# Designing a minibinder against a bacterial restriction endonuclease

The target is a bacterial restriction endonuclease, or possibly one domain of it.

Target sequence: MNYEKISETIELQIETLFEELRSGISAREDSRAFGAMIEKRITENWGNVCSNLGYQAIDIPGRRTIFDFACNIENKLFGFDVKTKDLDSTRYSDGGVCAVGNLLKFLANDKGVFMIVEFGHDKSTTKNSSRDIEYIRVAPFHCLPENTYRIENLGTGQVRLNYTINQVWDEIDWNRSYSDFFDIFCDLAITHYRRVKADAEKRIKSIEQFKDGGYQNFRFIR

Starting binder sequence: SLEAQAARLREKMVDIVDEAERVRRESDRDGDSDSDSEDAMRKARQRFAFALRRYLRVVRALAQ

Predicted complex (target, then binder):
């Protein structure tokens, strides 16, 4: 499967959609409101995007999944997660993606393809109180450079982005196998959870020592 | 259409250049705010690069 060609084809169709919608996109200075508008517009028009490309759009069930919209391409399920980046922000944006287990369940046995659709936007220089979409990037998650993401200790483990798709674009490995991705990602996840376990064991020991010591002095074991 | 999209992207690239030149002329007259002018020029270069990439993709698709 040629993921680079699929990604470029989808990028062009989404760019064409937003060009057709440009006069109907509300003038919004608020970055979060503009991002929500992007997500709404692509979701509303996903059926048309798929139809124009000859892909079968898949209705998203009423329960949450790791993706915002989906289609079948050559009998394989593609799930898409929308990210928006405010290009005027100096803050590293929260790139929360999904829970570790849910990603692995979706990708297991080469069953699904998880795609990130990223919109970069900023304040318009030519239109008052408006924002412009500067770029659209579409990439399969399993092809991203390994430094692109990390696992944080939220809930049962959350995948988060360190960099935008645009920042790592030239380093995407379009030919990475699922086996190579799983080796990379599972090692990352195991290392993370071993660190969490070791920290938890140290905290338990610190509490036990405080309790056994008669509640005199407390310090976490380092 | 892809032709309309290509025309819009050419227009956008021209607009970016025009705005960058305006910012440069204003900076030269004021003789201050070099940090703000440098930020504006850096953003203009980034926006031009994005528009050019999109334009070349549209032109490639039209050639098919």
């Amino acid at each position: 499967m040629n993921y680079e060609k699929i990604s470029e084809t989808i990028e062009l169709q989404i760019e064409t959609l937003f060009e057709e919608l440009r006069s109907g996109i509300s003038a919004r200075e608020d970055s979060r409101a503009f991002g929500a508008m992007i997500e709404k517009r692509i979701t509303e028009n996903w059926g048309n995007v798929c139809s124009n490309l000859g892909y079968q759009a898949i209705d998203i069930p009423g329960r949450r999944t790791i993706f915002d919209f989906a289609c079948n391409i050559e009998n394989k399920l593609f799930g898409f997660d929308v990210k928006t980046k405010d290009l005027d922000s100096t803050r590293y944006s929260d790139g929360g993606v999904c829970a570790v287990g849910n990603l692995l369940k979706f990708l297991a046995n080469d069953k699904g393809v998880f795609m990130i659709v990223e919109f970069g936007h900023d304040k318009s220089t030519t239109k008052n109180s408006s924002r412009d979409i500067e770029y659209i990037r579409v990439a399969p998650f399993h092809c991203l450079p390994e430094n692109t993401y990390r696992i944080e200790n939220l809930g049962t483990g959350q995948v988060r982005l360190n960099y935008t798709i645009n920042q790592v674009w030239d380093e995407i490995d379009w030919n990475r196998s699922y086996s190579d991705f799983f080796d990379i990602f599972c090692d990352l996840a195991i290392t993370h959870y071993r660190r969490v376990k070791a920290d938890a064991e140290k905290r338990i020991k610190s509490i036990e020592q405080f309790k056994d010591g008669g509640y005199q002095n407390f310090r976490f074991i380092r | 259409s892809l032709e309309a999209q290509a025309a819009r992207l050419r227009e956008k690239m021209v607009d970016i250049v025009d705005e960058a030149e305006r910012v440069r002329r204003e900076s030269d007259r004021d003789g201050d705010s070099d940090s703000d002018s440098e930020d504006a020029m850096r953003k203009a270069r980034q926006r031009f690069a994005f528009a050019l990439r999109r334009y070349l993709r549209v032109v490639r698709a039209l050639a098919q």

Nothing here was measured in the laboratory: all structures and all changes in binding are computed predictions.

## The charged contacts

Trial 1 makes two mutations in the binder's second helix, R53H and R57E. In the starting design, which is the first template, Arg53 lies against the target's like-charged Arg137. Arg57, also near that residue, forms salt bridges with target Glu11 and Glu15 and touches Leu12. Predicted affinity falls sharply, and the variant has no reliably modelled position on the target. A likely cause is the negative charge placed beside two glutamates, although the effects of the two mutations cannot be separated.

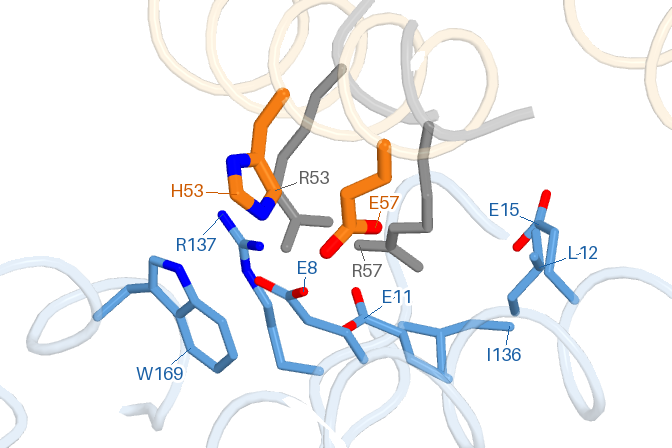
R53H and R57E near target Glu11, Glu15 and Arg137, with old side chains in gray, new ones in orange and target residues in blue. In every panel, a dashed line is a polar contact in that particular model; the description keeps to bonds found in a majority of the models.

Trial 2 introduces K12A in the first helix, where Lys12 forms a salt bridge with target Glu134. The variant is expected to be a much weaker binder, and no convincing complex emerges. Alanine has neither the charge nor the reach of lysine, so the result suggests that this ion pair helps hold the first helix in place.

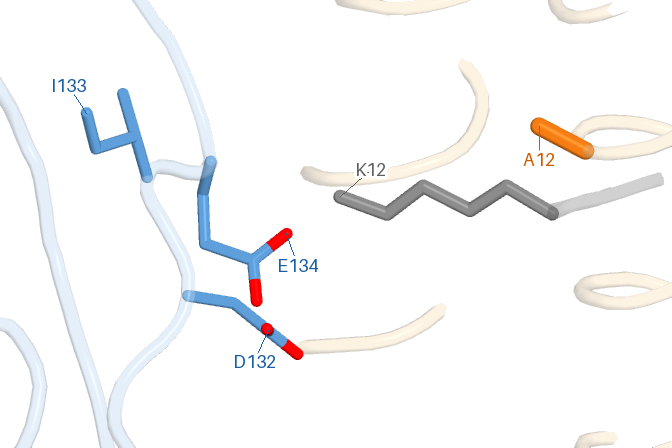
K12A beside target Asp132, Ile133 and Glu134.

In trial 3, R57K exchanges one positive side chain for another at the position that meets target Glu11, Leu12 and Glu15, close to Arg137. Predicted affinity rises, and this variant becomes the template. Lys57 keeps the salt bridges to Glu11 and Glu15, while binder Arg53 gains contact with target Trp169. The compact amino group of lysine may serve the glutamates with less repulsion from Arg137 than a broad guanidinium group meets.

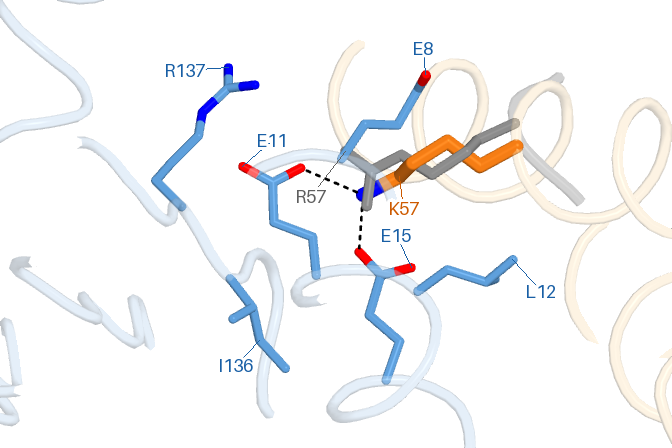
R57K among target Glu11, Leu12, Glu15 and Arg137.

Trial 4 tests R47P in the second helix. Arg47 pairs with target Asp122 and Glu134 and rests against the latter. The result is a large fall in predicted affinity, with no dependable docking arrangement. Proline removes the charge and, lacking a backbone amide hydrogen, tends to disrupt helices. Either effect could be responsible.

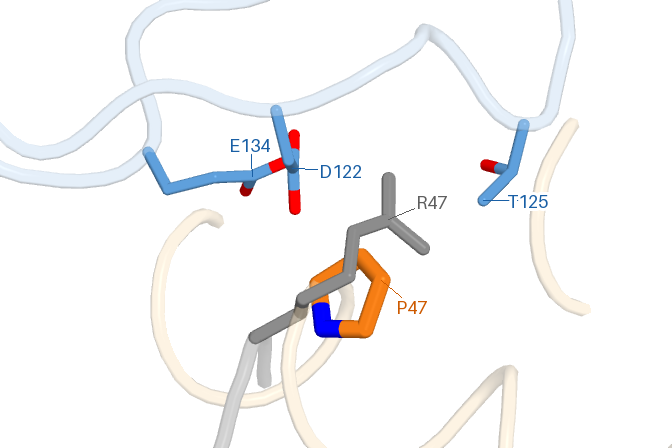
R47P with target Asp122, Thr125 and Glu134.

## The first helix and its ends

Trial 5 makes Q5V. Binder Gln5 hydrogen-bonds to target Thr16 and leans on target Glu19. The valine variant is expected to be a stronger binder, so Q5V joins R57K in the template. Val5 fits against target Glu15 and Thr16, and other contacts shift. Binder Ser1 and Arg8 gain hydrogen bonds with target Glu19, Arg8 moves away from target Arg22, and binder Lys12 adds a salt bridge to Asp132. Meanwhile, binder Lys57 loses its bridge to Glu15, and Arg53 its contact with Trp169. A small nonpolar side chain may let the first helix settle more comfortably against the target's helix.

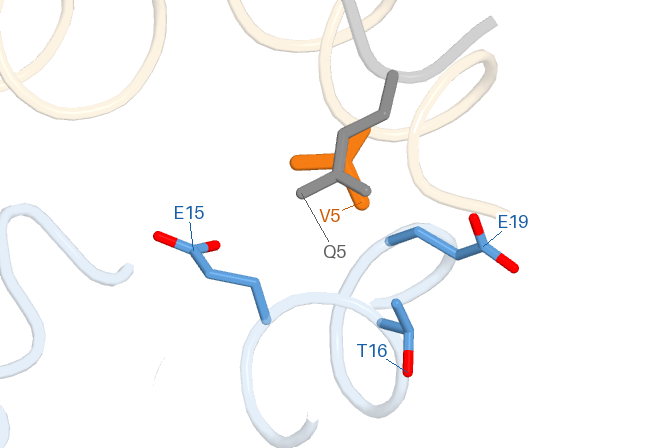
Q5V facing target Glu15, Thr16 and Glu19.

In trial 6, E19D shortens the binder's own Glu19, which only grazes Thr125 in a target loop. Predicted affinity is essentially unchanged, and the template is kept. Asp19 brushes target Ser124 and Thr125, so the position appears too peripheral for its length to matter much.

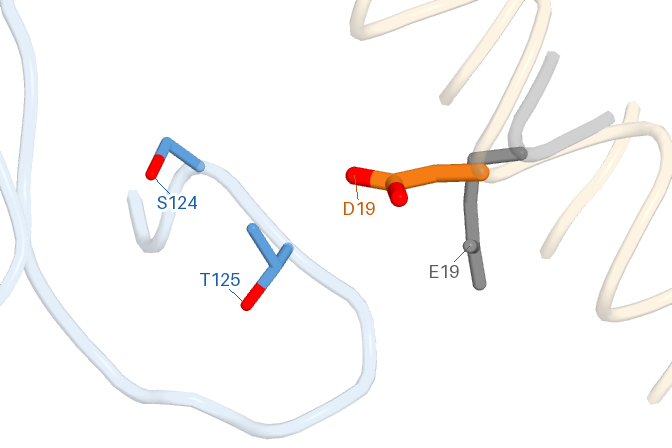
E19D next to target Ser124 and Thr125.

Trial 7 places L2P near the binder's amino terminus, where Leu2 makes glancing contact with target Leu12 and Thr16. Predicted affinity drops steeply, and the binder can no longer be placed with confidence. Such light contacts do not explain so large a loss. Proline may alter the start of the helix, or leucine may contribute more than its contacts suggest.

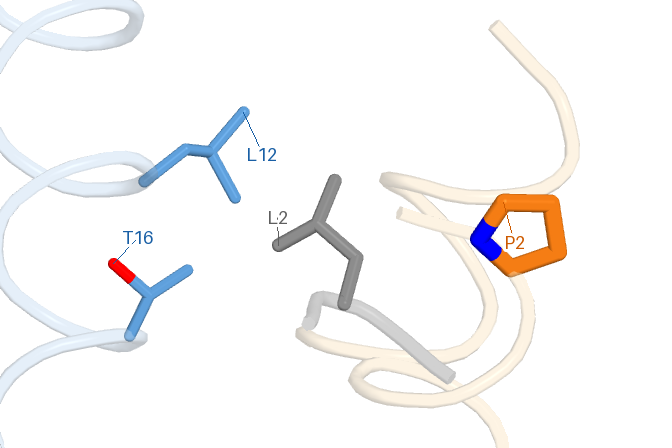
L2P, overlaid on the template's pose, near target Leu12 and Thr16.

## Around the target's strands

Trial 8 combines K12E and R54K. Binder Lys12 bridges to target Asp132 and Glu134. Arg54, on the second helix, pairs with target Glu15 and hydrogen-bonds to the backbone of Ile133 and Glu134. A far weaker binder is expected, with no well-defined complex. Glutamate at position 12 probably repels the acidic strand, in keeping with the need for positive charge suggested by K12A. Lysine may also fail to reproduce the hydrogen bonds of Arg54, but its share of the loss is unknown.

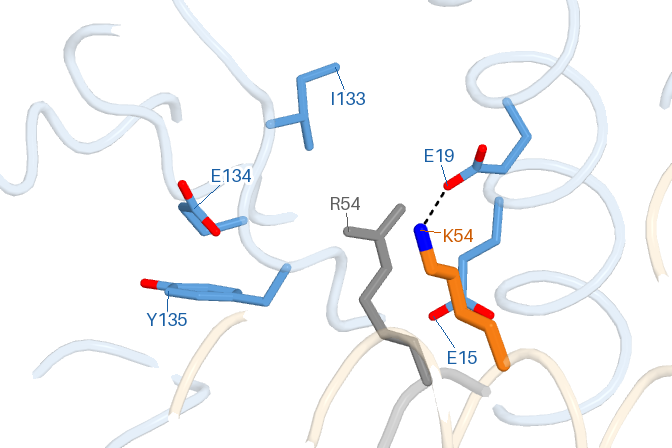
R54K with target Glu15, Ile133 and Glu134.

The mutation in trial 9 is A49S, at a second-helix position with no lasting target contact. Predicted affinity holds level, and the mutation is not carried forward. Serine also fails to engage the target, which presumably leaves its hydroxyl with nothing to add.

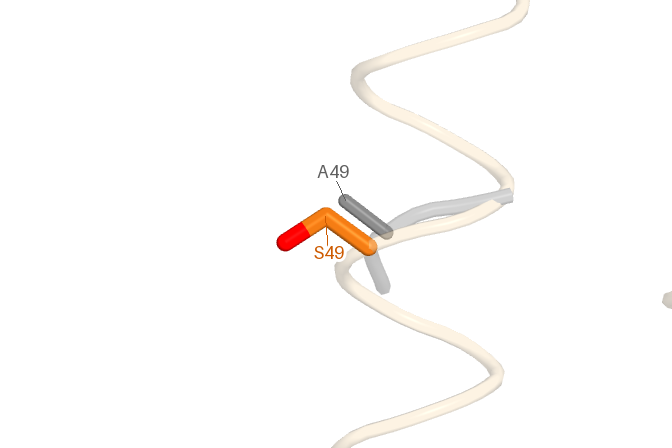
A49S, with no target residue near enough to be drawn.

Trial 10 makes R53F, replacing the arginine that lies against target Arg137. There is no appreciable change in predicted affinity, so the template keeps Arg53. Phe53 also rests on Arg137, now without charge repulsion. On the first helix, Arg8 trades its hydrogen bond with target Glu19 for a salt bridge and approaches Arg22, while Ser1 loses its bond to target Glu19 and Val5 leaves Thr16. These changes may offset one another, or simply removing the charge may be worth little.

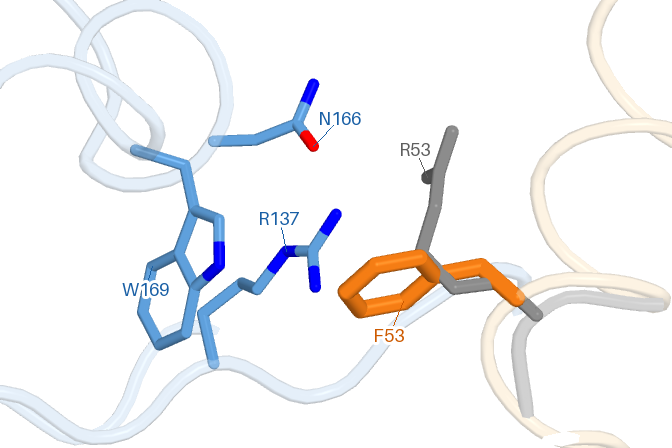
R53F near target Arg137, Asn166 and Trp169.

Trial 11 pairs K12Y with K57I. In the template, Lys12 engages target Asp132 and Glu134, while Lys57 bridges to Glu11, touches target Glu8 and Leu12, and sits near Arg137. Predicted affinity falls a long way, and no trustworthy binding mode is found. Each mutation removes a positive charge from an acidic patch, which aromatic or aliphatic bulk probably cannot replace. Given K12A, losing Lys12 might be enough by itself, so the trial says little about isoleucine at 57.

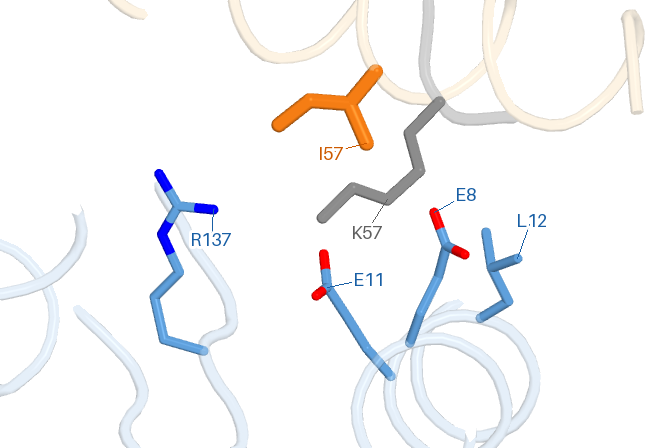
K57I, overlaid on the template's pose, with target Glu8, Glu11, Leu12 and Arg137.

Trial 12 introduces R47Y at the arginine that bridges to target Asp122 and Glu134. This variant is expected to bind much more weakly, and its placement on the target is uncertain. Tyrosine suits a helix far better than proline does, yet both fare badly here. The simplest shared explanation is the loss of the positive charge between these carboxylates.

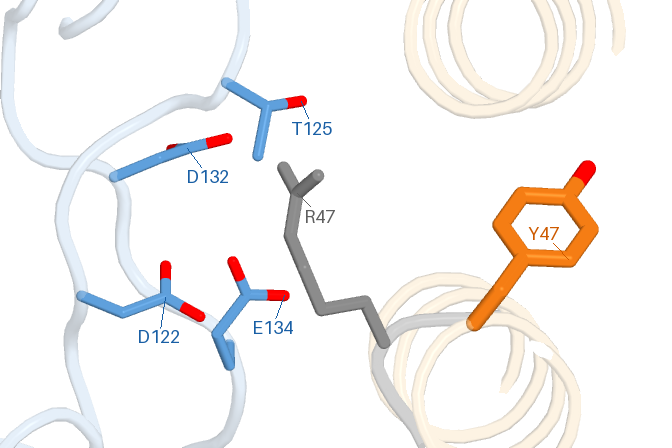
R47Y, overlaid on the template's pose, near target Asp122, Asp132 and Glu134.

## The target's acidic helix and the Arg137 patch

In trial 13, V5K replaces the valine nestled against target Glu15 and Thr16. Predicted affinity plunges, leaving no credible model of the complex. The nearby glutamates might seem to invite a lysine, but the site appears to reward close fit. A long, charged side chain may be harder to accommodate between the helices than neutral glutamine or valine.

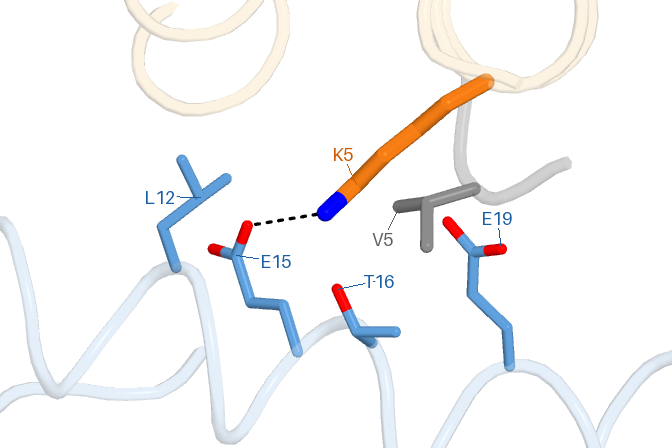
V5K opposite target Leu12, Glu15, Thr16 and Glu19.

Trial 14 brings together Q46M and R53D on the second helix. Gln46 has no persistent target contact, and Arg53 sits against target Arg137. Predicted affinity rises, and both mutations enter the template. Met46 reaches Leu87 in a target loop, and Asp53 forms a salt bridge with Arg137. The first helix's contacts shift as they do with R53F, which brings no gain, so that shift is an unlikely explanation. A new hydrophobic contact and the conversion of repulsion into attraction are both plausible causes, but neither mutation is tested alone.

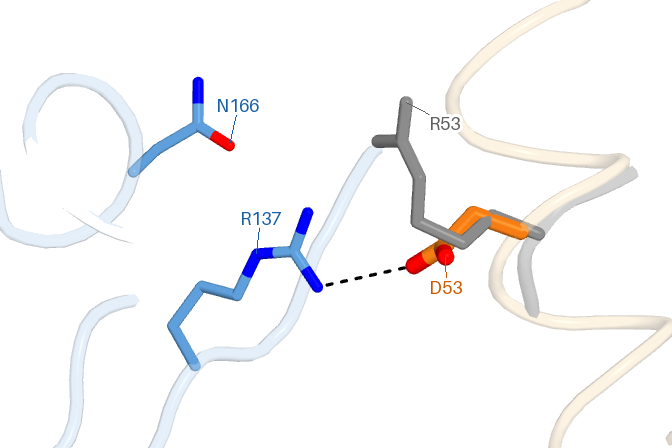
R53D beside target Arg137 and Asn166.

Trial 15 makes L2T and D53W. Binder Leu2 now rests on target Leu12, and Asp53 pairs with Arg137. The variant is expected to be a weaker binder and is set aside. Thr2 only skims target Thr16, while Trp53 lies against Arg137 and Trp169 with no ion pair. Binder Arg8 loses its salt bridge to target Glu19, and target Asp132 switches partners from Lys12 to Arg47. The aromatic contact apparently does not repay the lost charge pairing and leucine packing, though the cost cannot be assigned to one mutation.

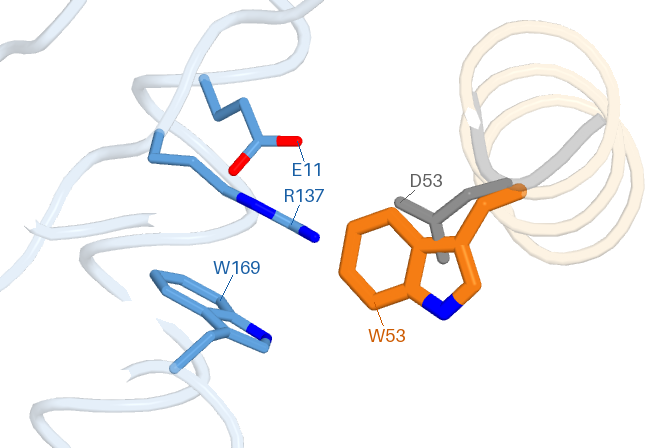
D53W with target Glu11, Arg137 and Trp169.

## The centre and rim of the interface

Trial 16 tests R54G. Arg54 links the target's helix and strand, through a salt bridge to Glu15 and hydrogen bonds to the backbone of Ile133 and Glu134. Predicted affinity falls. Gly54 keeps none of these interactions and scarcely reaches target Arg22. The first helix also readjusts: among other changes, Val5 leaves target Glu15, and Arg8 moves from target Arg22 to Glu20. The missing polar network is the likely cause, perhaps compounded by glycine's flexibility within a helix.

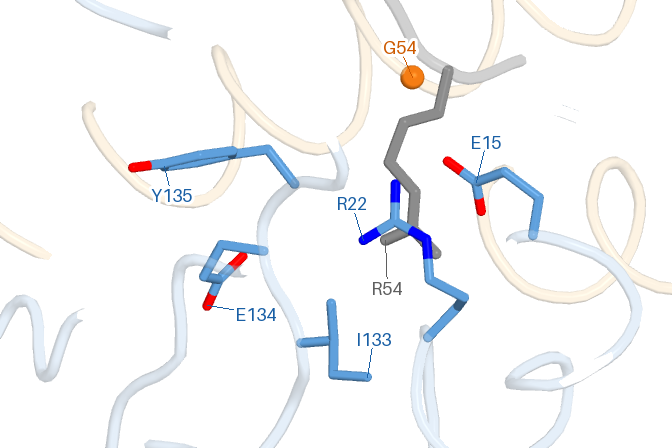
R54G among target Glu15, Arg22, Ile133 and Glu134.

In trial 17, F50I replaces a second-helix ring that lies across target Glu134, Tyr135 and Asn166. Weaker binding is expected. Of those partners, Ile50 retains only Tyr135. The first helix gains contacts with target Thr16 and Glu19, but loses the packing of Leu2 and the salt bridge of Arg8. Hydrophobicity alone seems insufficient here, probably because a branched side chain cannot cover the same surface as a flat ring.

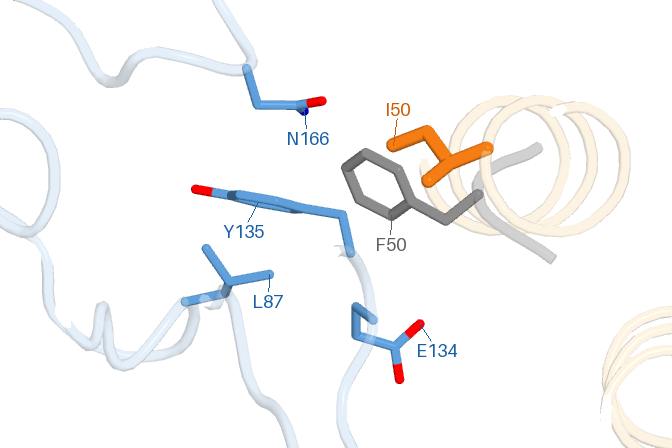
F50I with target Leu87, Glu134, Tyr135 and Asn166.

Trial 18 makes E19H, at the binder glutamate that lightly touches target Thr125. Predicted affinity stays about where it is, and the template stands. His19 makes no sustained target contact. Together with E19D, this suggests that the position contributes little to the interface.

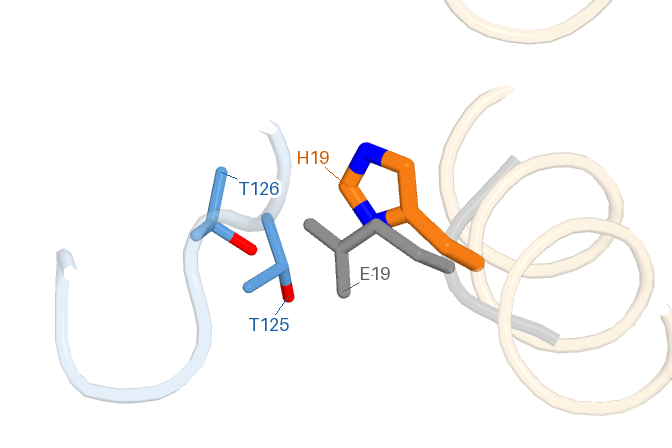
E19H near target Thr125 and Thr126.

## The interface as a whole

The best design is the template from trial 14, carrying Q5V, Q46M, R53D and R57K. It is expected to be a much stronger binder than the starting design, and its interface is modelled with confidence.

Final binder sequence: SLEAVAARLREKMVDIVDEAERVRRESDRDGDSDSDSEDAMRKARMRFAFALDRYLKVVRALAQ

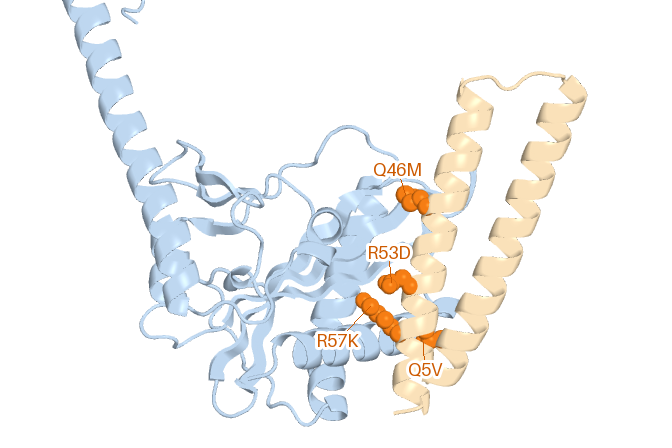
The final complex, with the target in pale blue, the binder in pale orange and the side chains that differ from the start as orange spheres.

The predictions favor a binder that meets this largely acidic surface with well-placed positive charges. The strongest cases are Lys12, facing target Asp132 and Glu134, and Arg47, facing Asp122 and Glu134. Binder Arg54 ties target Glu15 to the strand backbone, and lysine is preferred to arginine at position 57, beside target Glu11. Binder Arg8 and Lys43 also form salt bridges, to target Glu19 and Asp88 respectively, but neither is tested by mutation.

For packing, the predictions favor phenylalanine over isoleucine at binder position 50, a compact valine at 5, and keeping leucine at 2. Methionine at 46, against target Leu87, and aspartate at 53, opposite the positive Arg137, are favored as a pair. Binder positions 19 and 49 tolerate the substitutions tried but gain nothing from them.

The same predictions argue against removing or reversing the central positive charges, even in exchange for aromatic bulk, and against proline or glycine at the helical contact positions where they are tried. They also disfavor lysine at position 5: even on an acidic target, a positive charge seems to help only where the site can accommodate it.